Researcher: A tryptophan sits among the strands of this site on the Arabidopsis thaliana F-box protein At1g11810, and the binder is a nanobody.

The target sequence is: MTTTMSTLPVVLVDEILARVPITSLRSLRSTCKKWEASSKTNLVGGKATARKSSHVGFILIGDKICSMKLDLNGGDDFVDTSVNQVSAFDGFAISQLFHCDGLLFCISNNHYSNYTLMVCNMYLGETRLIQNRSLFESYQNFCSYAFGYDSSKNRNHKILRNNSVSGGYEIYSLKSDSWKDLNVDLEKSIHLWRLGSVSLKGNAYFRVIKVIEEGVWEYNLLCFDFTRESFGKLLSLPFESLGDEGEGIMVISCVRDDHLAVLYQRDTLGIWISTEIEPNKVSWREFLQVDLATLDGFPDVFIAGRFIVDEEKQVVVVFGQETELDLNHGNAFIFGRDGYFTSFTVGDAPPEDFTSYVPSLVSLQIDKTGKRKARDD

The starting nanobody is: ELQLVESGGGLVQAGGSLTVSCAASGFTFSSLAMGWSRQAPGKERELVAFITSGGSTSYRDTVKGRFTISRDNAKNTLYLQMNSLKPEDTAMYYCARSHEIHGEVYTPYDYWGQGTQVTVSG

Backbone model:
């Protein structure tokens, strides 16, 4: 197994790992390191990968987690895709997916309970169910979540939960396997998007609105710092949304593992990438501006969702929804400079929640003393 | 200026039906998501049903199939039709509002009304 894994293309490792029995995982440690190195080389865009940019991760299509490889080529066949349902999640209906530090945090609706919270290490084949404090608080339609880790030596992974009814906050620690109430000092004028946090360098970033007065609001960016267990200050955006009267669409995504990108859609599609990003500080640079009204053949109605920035090819891949078209087909669009755009099909339903993935050796098992499995750092 | 006024509660026998309503004023009702929450004595408030400006609905699993949320944007009124009522549905019912942008809901929800009592006997 180890020798076979080390000779395989990086893109196929995901599918092989999804099918490996848990009892065989001991041999994969050396392969994991090789795969991680190859993924970083491809993402950084070394000379050997100059003709091909690859993006590997997980995507929700309908309620199924799929592995995805997206190759952006030069020339006539610009995009190649490979999308495969991850069989390890058969029997689960996944409604939300978060990635942090090589771990997936999933919210599942199964036949016998309304919602299940779980953290998965897909590389080790480990799954940990997160026990709720109350059955009534397990209803994910009425909670918002974020996933991250603190700056402790061994990174304590944590889940933030906001009860959308009461506005109260709780935080779960993987290390202690417990929830605690969290006192949050957040202005009443600030409202969080229920489904919209991304993890970056251990912290979570939220698209929020600040309500100035009735019917008057603006988008803002807000970080939850998992080390301090508190929100930072509102972070400035590179665009103005005040006065758009709810017509603008803001989406956030990560670029590599160290920068945030923001998309703002009106008549134009603007993408900016952070040059600095910290809980209380952000700087932006422009990446791409596209006038959607000038694109021949572009659908009349389009709502941008999660997106991928490819700095080498100078394009953005946007997963979105065409409200006038067939909702039984999942399309993604690629936008570039000078009016370039194309589309491709991802699956049989609109795609959601793409996240890049890098394998992790973080164990989710609790040893006999009730602590996380020890590792030598 | 902002008002949410609930009405239509009362005493009903188990298995019965009841409709509660919420009259809204002071904001553009048709552009915002609306919901019903409830609070039983000694319990925390819980959201029961939710409807977006575009008419998409969501229900708590314990009421799905028995309750129907609807809105009349011309009358600025939100409704909850409750069928097959059970004693555990006994609670004070409150109208809730949230901000909605492109079908996306922002939290927390707003509550301004006094609520309307629903009591299910038997």
């Amino acid at each position: 197994m180890t020798t076979t894994m080390s000779t395989l293309p990086v893109v196929l490792v995901d599918e092989i790992l999804a099918r490996v029995p848990i009892t065989s995982l001991r041999s994969l440690r050396s392969t994991c390191k090789k795969w991680e190195a190859s993924s970083k080389t491809n993402l950084v865009g070394g000379k050997a990968t100059a003709r091909k940019s690859s993006h590997v991760g997980f995507i929700l299509i309908g309620d199924k987690i799929c592995s995805m490889k997206l190759d952006l080529n030069g020339g006539d066949d610009f995009v190649d895709t490979s999308v495969n349902q991850v069989s390890a999640f058969d029997g689960f209906a996944i409604s939300q997916l978060f990635h942090c530090d090589g771990l997936l945090f999933c919210i599942s609706n199964n036949h016998y309970s309304n919602y299940t919270l779980m953290v998965c290490n897909m590389y080790l084949g480990e799954t940990r169910l997160i026990q709720n404090r109350s059955l009534f608080e397990s209803y994910q339609n009425f909670c918002s979540y974020a996933f991250g880790y603190d700056s402790s030596k061994n990174r304590n992974h944590k889940i933030l939960r906001n009860n959308s009814v009461s506005g109260g906050y709780e935080i779960y620690s993987l290390k202690s396997d417990s929830w605690k109430d969290l006192n949050v000092d957040l202005e009443k004028s600030i409202h969080l998007w229920r489904l919209g946090s991304v993890s970056l360098k251990g912290n979570a970033y939220f698209r929020v609105i600040k309500v100035i007065e009735e019917g008057v609001w603006e988008y803002n960016l807000l970080c939850f710092d998992f080390t301090r267990e508190s929100f930072g200050k509102l972070l400035s955006l590179p665009f103005e949304s005040l006065g758009d009267e709810g017509e603008g669409i803001m989406v956030i995504s990560c670029v590599r593992d160290d920068h945030l990108a923001v998309l703002y859609q009106r008549d134009t599609l603007g993408i900016w990438i952070s040059t600095e990003i910290e809980p209380n500080k952000v700087s932006w640079r422009e990446f791409l501006q596209v006038d959607l009204a000038t694109l021949d053949g572009f659908p009349d109605v389009f709502i941008a969702g999660r997106f991928i920035v490819d700095e080498e090819k100078q394009v953005v891949v946007v997963f979105g929804q065409e409200t006038e078209l067939d909702l039984n087909h999942g399309n993604a669009f690629i936008f570039g400079r000078d009016g370039y755009f194309t589309s491709f099909t991802v699956g049989d339903a609109p795609p959601e929640d793409f996240t890049s993935y890098v394998p992790s050796l973080v164990s989710l098992q609790i040893d006999k003393t009730g602590k996380r499995k020890a590792r030598d750092d | 200026e902002l008002q949410l006024v609930e009405s239509g509660g009362g005493l009903v026998q188990a298995g019965g039906s009841l409709t509660v309503s919420c009259a809204a004023s002071g904001f553009t009702f048709s552009s915002l998501a609306m919901g019903w929450s409830r609070q039983a004595p000694g319990k925390e408030r819980e959201l029961v049903a939710f409807i977006t400006s575009g008419g998409s609905t969501s229900y708590r699993d314990t009421v799905k199939g028995r309750f129907t949320i609807s809105r009349d944007n011309a009358k600025n009124t939100l409704y909850l039709q409750m069928n097959s009522l059970k004693p555990e549905d006994t609670a004070m019912y409150y109208c809730a509002r949230s901000h909605e942008i492109h079908g996306e809901v922002y939290t927390p929800y707003d509550y301004w009304g006094q609520g309307t009592q629903v009591t299910v006997s038997g």

Modeller: Every structure here is computed, and every effect rests on a model's assessment of the interface, not on measurement. Numbering runs sequentially along each chain, without an antibody scheme.

Researcher: Is p.Tyr106Gln, in CDR3, predicted to strengthen or weaken binding?

Modeller: Predicted to weaken it greatly. The binder's Tyr106 lies against the target's His191, Leu192, Trp193, Val208 and Ile209, and hydrogen-bonds to Arg207. The variant has no reliable placement. Glutamine can hydrogen-bond, but probably cannot replace the ring's broad packing.

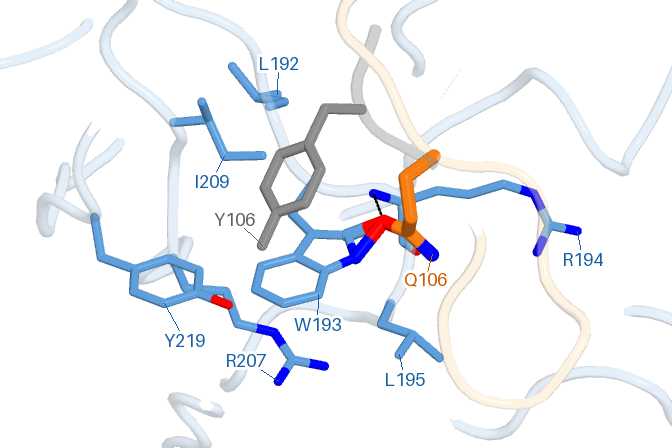
The p.Tyr106Gln site, with the old side chain gray, the new one orange, and target residues including Trp193, Arg207 and Ile209 blue. The close-ups each come from a single predicted structure, whose polar contacts are dashed; only those that persist from model to model count as bonds in the text.

Researcher: Is p.Ser58Tyr, in CDR2, predicted to bind worse than the parent sequence, our best so far?

Modeller: No, better, so it is carried forward. The serine's hydrogen bond to target Asn141 gives way to tyrosine packing against target Phe142. Pairing aromatic rings may be worth more here than that polar contact.

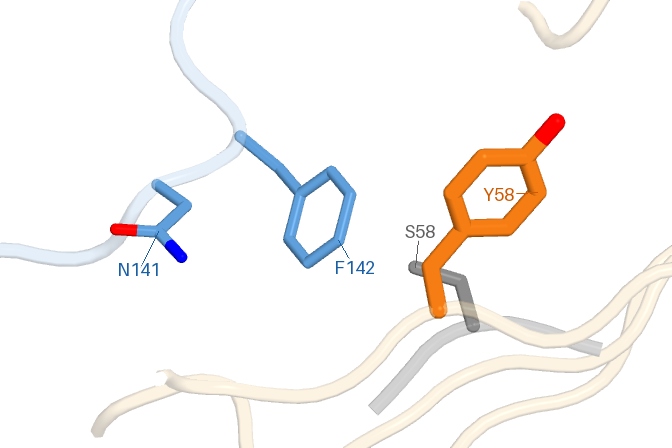
The p.Ser58Tyr site with target Asn141 and Phe142.

Researcher: Does p.Phe50Asn + p.His102Ser, in CDR2 and CDR3, strengthen the binder's hold?

Modeller: No, predicted binding gets much weaker. In the parent sequence, Phe50 touches target Phe142, while His102 hydrogen-bonds to the target backbone at Gly246 and Gly248 and rests against Glu247 and Ile249. Smaller polar residues may not fill these roles, but the pose is uncertain and neither substitution is isolated.

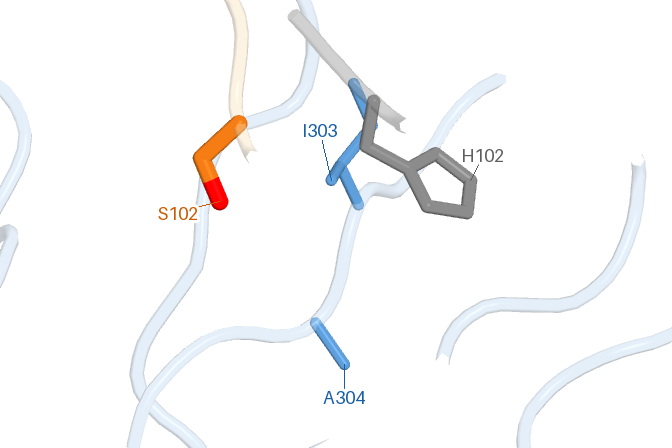
The p.His102Ser site with target Ile303 and Ala304, the parent overlaid on the variant's pose.

Researcher: Does p.Phe50Gly + p.Glu104Val, in the same loops, weaken binding?

Modeller: Yes, sharply, in the prediction. Glycine removes the ring facing target Phe142. Valine cannot keep the salt bridge from binder Glu104 to target Arg207, beside Trp193. Either loss could explain why no dependable pose emerges.

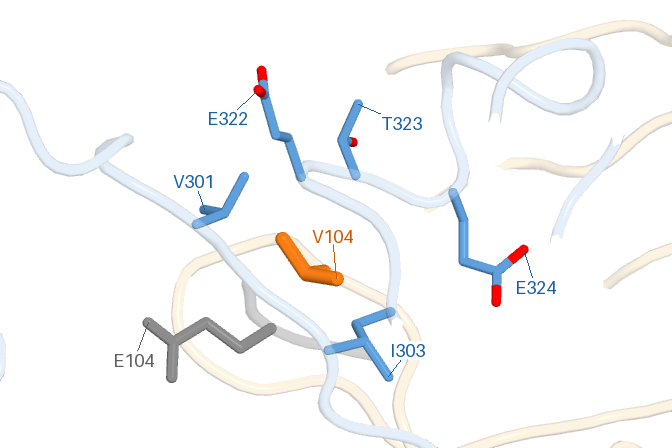
The p.Glu104Val site with target Val301, Ile303 and Glu322, the parent overlaid on the variant's pose.

Researcher: Is p.Phe50Ser + p.Tyr109Phe, again in CDR2 and CDR3, going to bind worse?

Modeller: No, it is predicted to bind better, and both substitutions stay. Binder Ser50 still touches target Phe142, so a ring is not essential there. Binder Phe109 keeps the packing and backbone hydrogen bond with target Ser164, neither needing tyrosine's hydroxyl. Binder Tyr58 also gains contact with target Asn141. Neither substitution can take the credit alone.

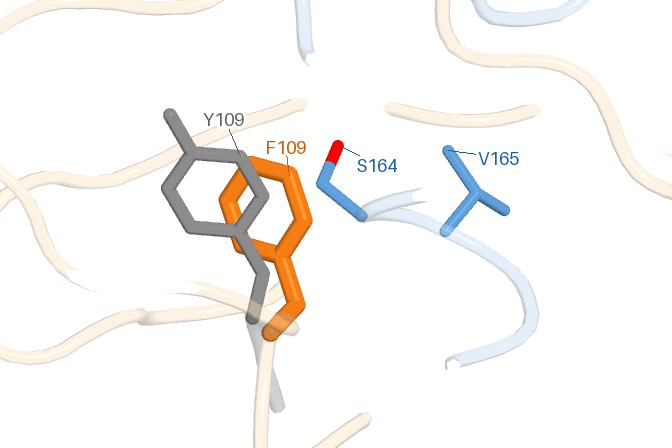
The p.Tyr109Phe site with target Ser164 and Val165.

Researcher: Is p.Tyr58Leu + p.His102Tyr predicted to strengthen or weaken binding?

Modeller: Predicted to weaken it severely, leaving the placement unresolved. Leucine removes the ring that now meets target Tyr115 and Asn141. Tyrosine may be too long to reproduce histidine's hydrogen bonds to the target's Gly246 to Gly248 loop. Both could contribute.

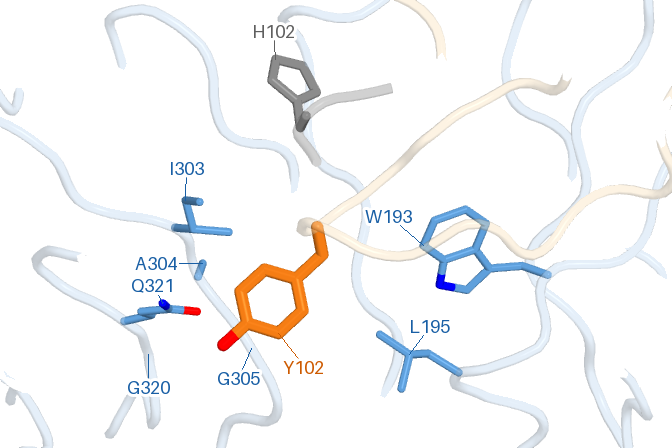
The p.His102Tyr site with target Trp193, Leu195 and Ile303, the parent overlaid on the variant's pose.

Researcher: Is p.Glu104Tyr + p.Phe109Tyr worse at binding than the parent sequence?

Modeller: Yes, far worse as modelled, with no trustworthy pose. Binder Glu104 touches and hydrogen-bonds to target Trp193 in this parent, and a bulky neutral ring may fit poorly there. Binder Tyr109 previously made the same contacts with target Ser164 as phenylalanine, which casts suspicion on position 104 without proving it.

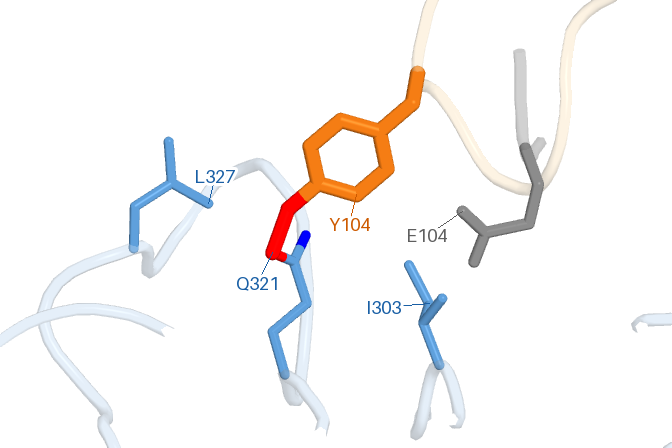
The p.Glu104Tyr site with target Ile303, Gln321 and Leu327, the parent overlaid on the variant's pose.

Researcher: Does p.Arg97His + p.Phe109Tyr, both in CDR3, strengthen the hold?

Modeller: No, expected binding gets much weaker. Binder Arg97 forms a salt bridge with target Glu214, and histidine, shorter and mostly uncharged, probably cannot replace it. The new contacts are unreliable, though, and the restored tyrosine could contribute.

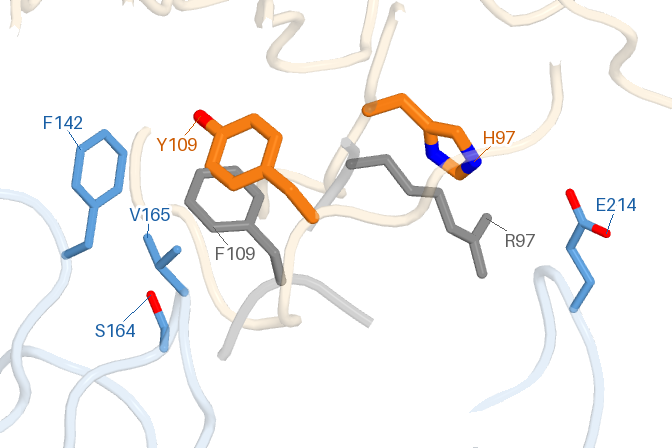
The p.Arg97His + p.Phe109Tyr sites with target Phe142, Ser164, Val165 and Glu214.

Researcher: Does p.His102Phe + p.Phe109Tyr weaken binding?

Modeller: Yes, the predicted loss is large, and the binder finds no convincing position. Phenylalanine offers a ring but lacks histidine's nitrogens, so losing the hydrogen bonds to the target backbone is a plausible cause.

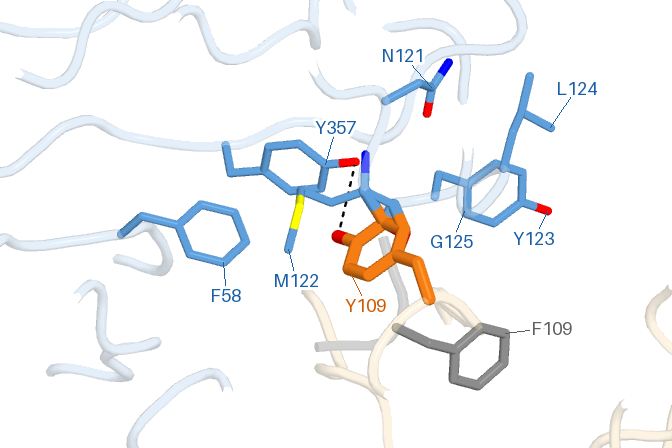
The p.Phe109Tyr site with target Phe58, Met122 and Tyr123, the parent overlaid on the variant's pose.

Researcher: Is p.His102Glu + p.Phe109Tyr going to bind worse?

Modeller: Yes, far worse by prediction, and its pose is doubtful. Glutamate would bring negative charge near target Glu247 and cannot donate hydrogen bonds when charged. Every replacement of binder His102 fares badly, but each has a companion substitution. Likewise, every return to binder Tyr109 fares badly, so its role remains open.

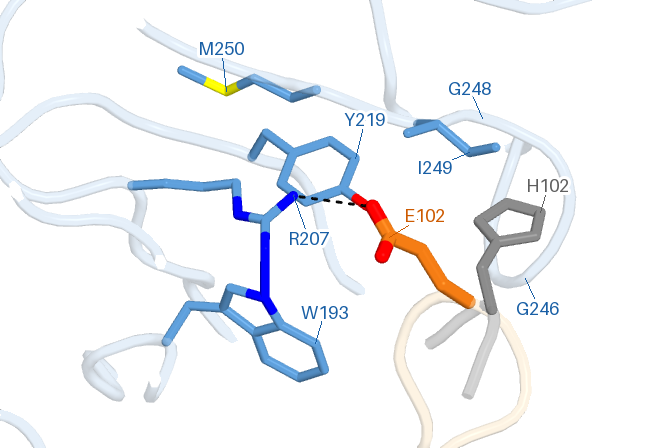
The p.His102Glu site with target Arg207, Gly246, Gly248 and Ile249.

Researcher: Is p.Leu32Tyr + p.His99Tyr, in CDR1 and CDR3, predicted to strengthen or weaken binding?

Modeller: Predicted to strengthen it, and both join the parent sequence. Binder Leu32 has no consistent partner, whereas Tyr32 hydrogen-bonds to target Glu214, which loses contact with binder Phe27. Binder Tyr99 retains histidine's packing against target His191, Ile209 and Val211 and also reaches Trp217. The added hydrogen bond, the wider packing or both may help.

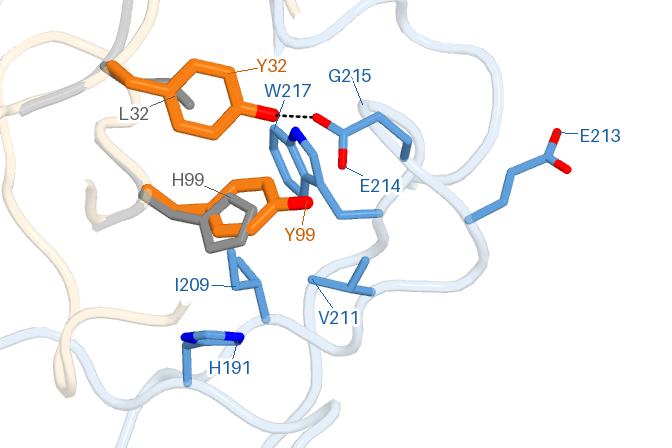
The p.Leu32Tyr + p.His99Tyr sites with target His191, Ile209, Glu214 and Trp217.

Researcher: Is p.Pro108Leu, in CDR3, worse at binding than that parent?

Modeller: Yes, it is computed to be much worse. Leucine keeps proline's contacts with target Ser164 and Gly167 and adds Asn162. However, the binder's framework leaves target Val165 and meets Tyr139, and binder His102 loses its hydrogen bond to target Gly246. Proline's rigidity may hold CDR3 in a shape that suits the wider interface.

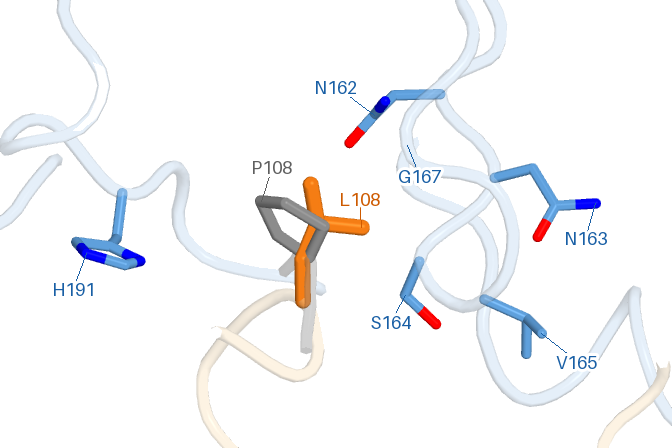
The p.Pro108Leu site with target Asn162, Ser164 and Gly167.

Researcher: Does p.Tyr32Arg + p.Asp110Ser, in CDR1 and CDR3, strengthen the hold?

Modeller: No, modelled binding gets far weaker. Arginine turns the hydrogen bond with target Glu214 into a salt bridge, but serine only grazes target His191, where aspartate packs. Binder Val105 also loses its backbone hydrogen bond to target Arg194, and binder Tyr106 loses target Val208. This suggests CDR3 sits less well, through either substitution or both.

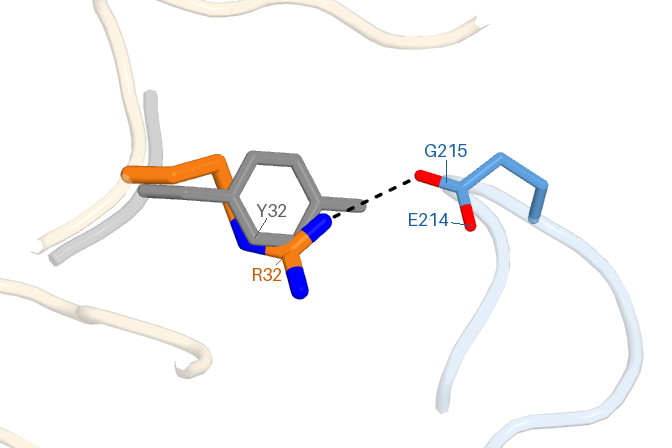
The p.Tyr32Arg site with target Glu214 and Gly215.

Researcher: Does p.Arg97Glu weaken binding?

Modeller: Yes, predicted binding falls steeply. The salt bridge to target Glu214 disappears, and the new glutamate finds no lasting partner, plausibly because like charges repel. Binder Tyr32 also loses its hydrogen bond there, and binder Glu104 its salt bridge to target Arg207.

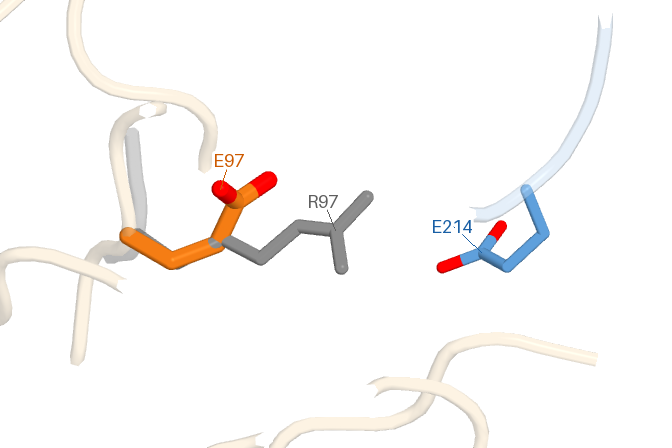
The p.Arg97Glu site with target Glu214.

Researcher: Is p.Thr107Leu, in CDR3, going to bind worse?

Modeller: Yes, slightly worse in the prediction, so threonine stays. Leucine keeps the backbone hydrogen bond to target Leu192 and adds packing against Phe142, Cys143 and Ser144, but loses the hydrogen bond to Asn162. Binder Tyr99 also parts from target Trp217, and the salt bridge to target Arg207 goes. The extra packing may nearly offset these losses.

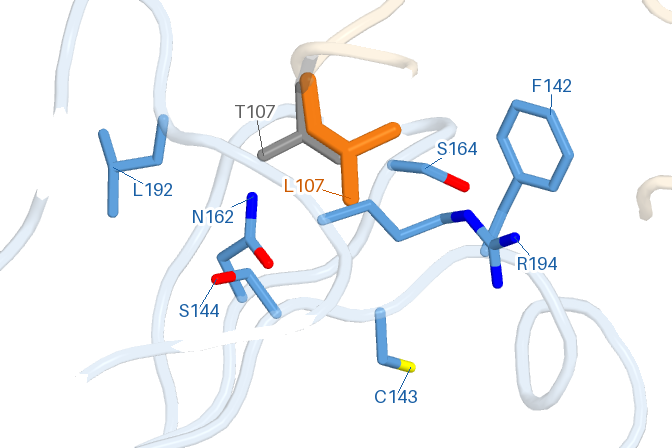
The p.Thr107Leu site with target Phe142, Ser144, Asn162 and Leu192.

Researcher: Which design is best overall?

Modeller: The one with p.Leu32Tyr + p.Phe50Ser + p.Ser58Tyr + p.His99Tyr + p.Tyr109Phe. It has a confidently modelled interface and is predicted to bind far better than the start.

Its sequence is: ELQLVESGGGLVQAGGSLTVSCAASGFTFSSYAMGWSRQAPGKERELVASITSGGSTYYRDTVKGRFTISRDNAKNTLYLQMNSLKPEDTAMYYCARSYEIHGEVYTPFDYWGQGTQVTVSG

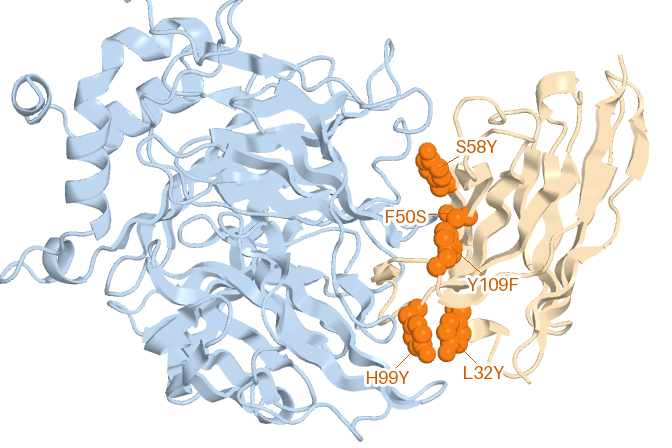
The final complex, target pale blue and binder pale orange, with side chains that differ from the start as orange spheres.

Researcher: What does this target want from a binder?

Modeller: The predictions favor an interface carried by CDR3. Single substitutions support the binder's aromatic Tyr106 beside target Trp193, positive Arg97 facing target Glu214, rigid Pro108 and, more mildly, Thr107 hydrogen-bonding to target Asn162. Binder Tyr58 helps when introduced, although the final contacts don't show why it would still matter.

Paired substitutions suggest, less firmly, keeping binder His102 against the target's Gly246 to Gly248 backbone, acidic Glu104 near target Arg207, and Asp110 beside target His191. They also favor tyrosines at binder positions 32 and 99 together, and Ser50 with Phe109. The predictions argue against removing the ring at 106, reversing the charge at 97, or trading the loop's proline and hydrogen bonds for extra hydrophobic contact.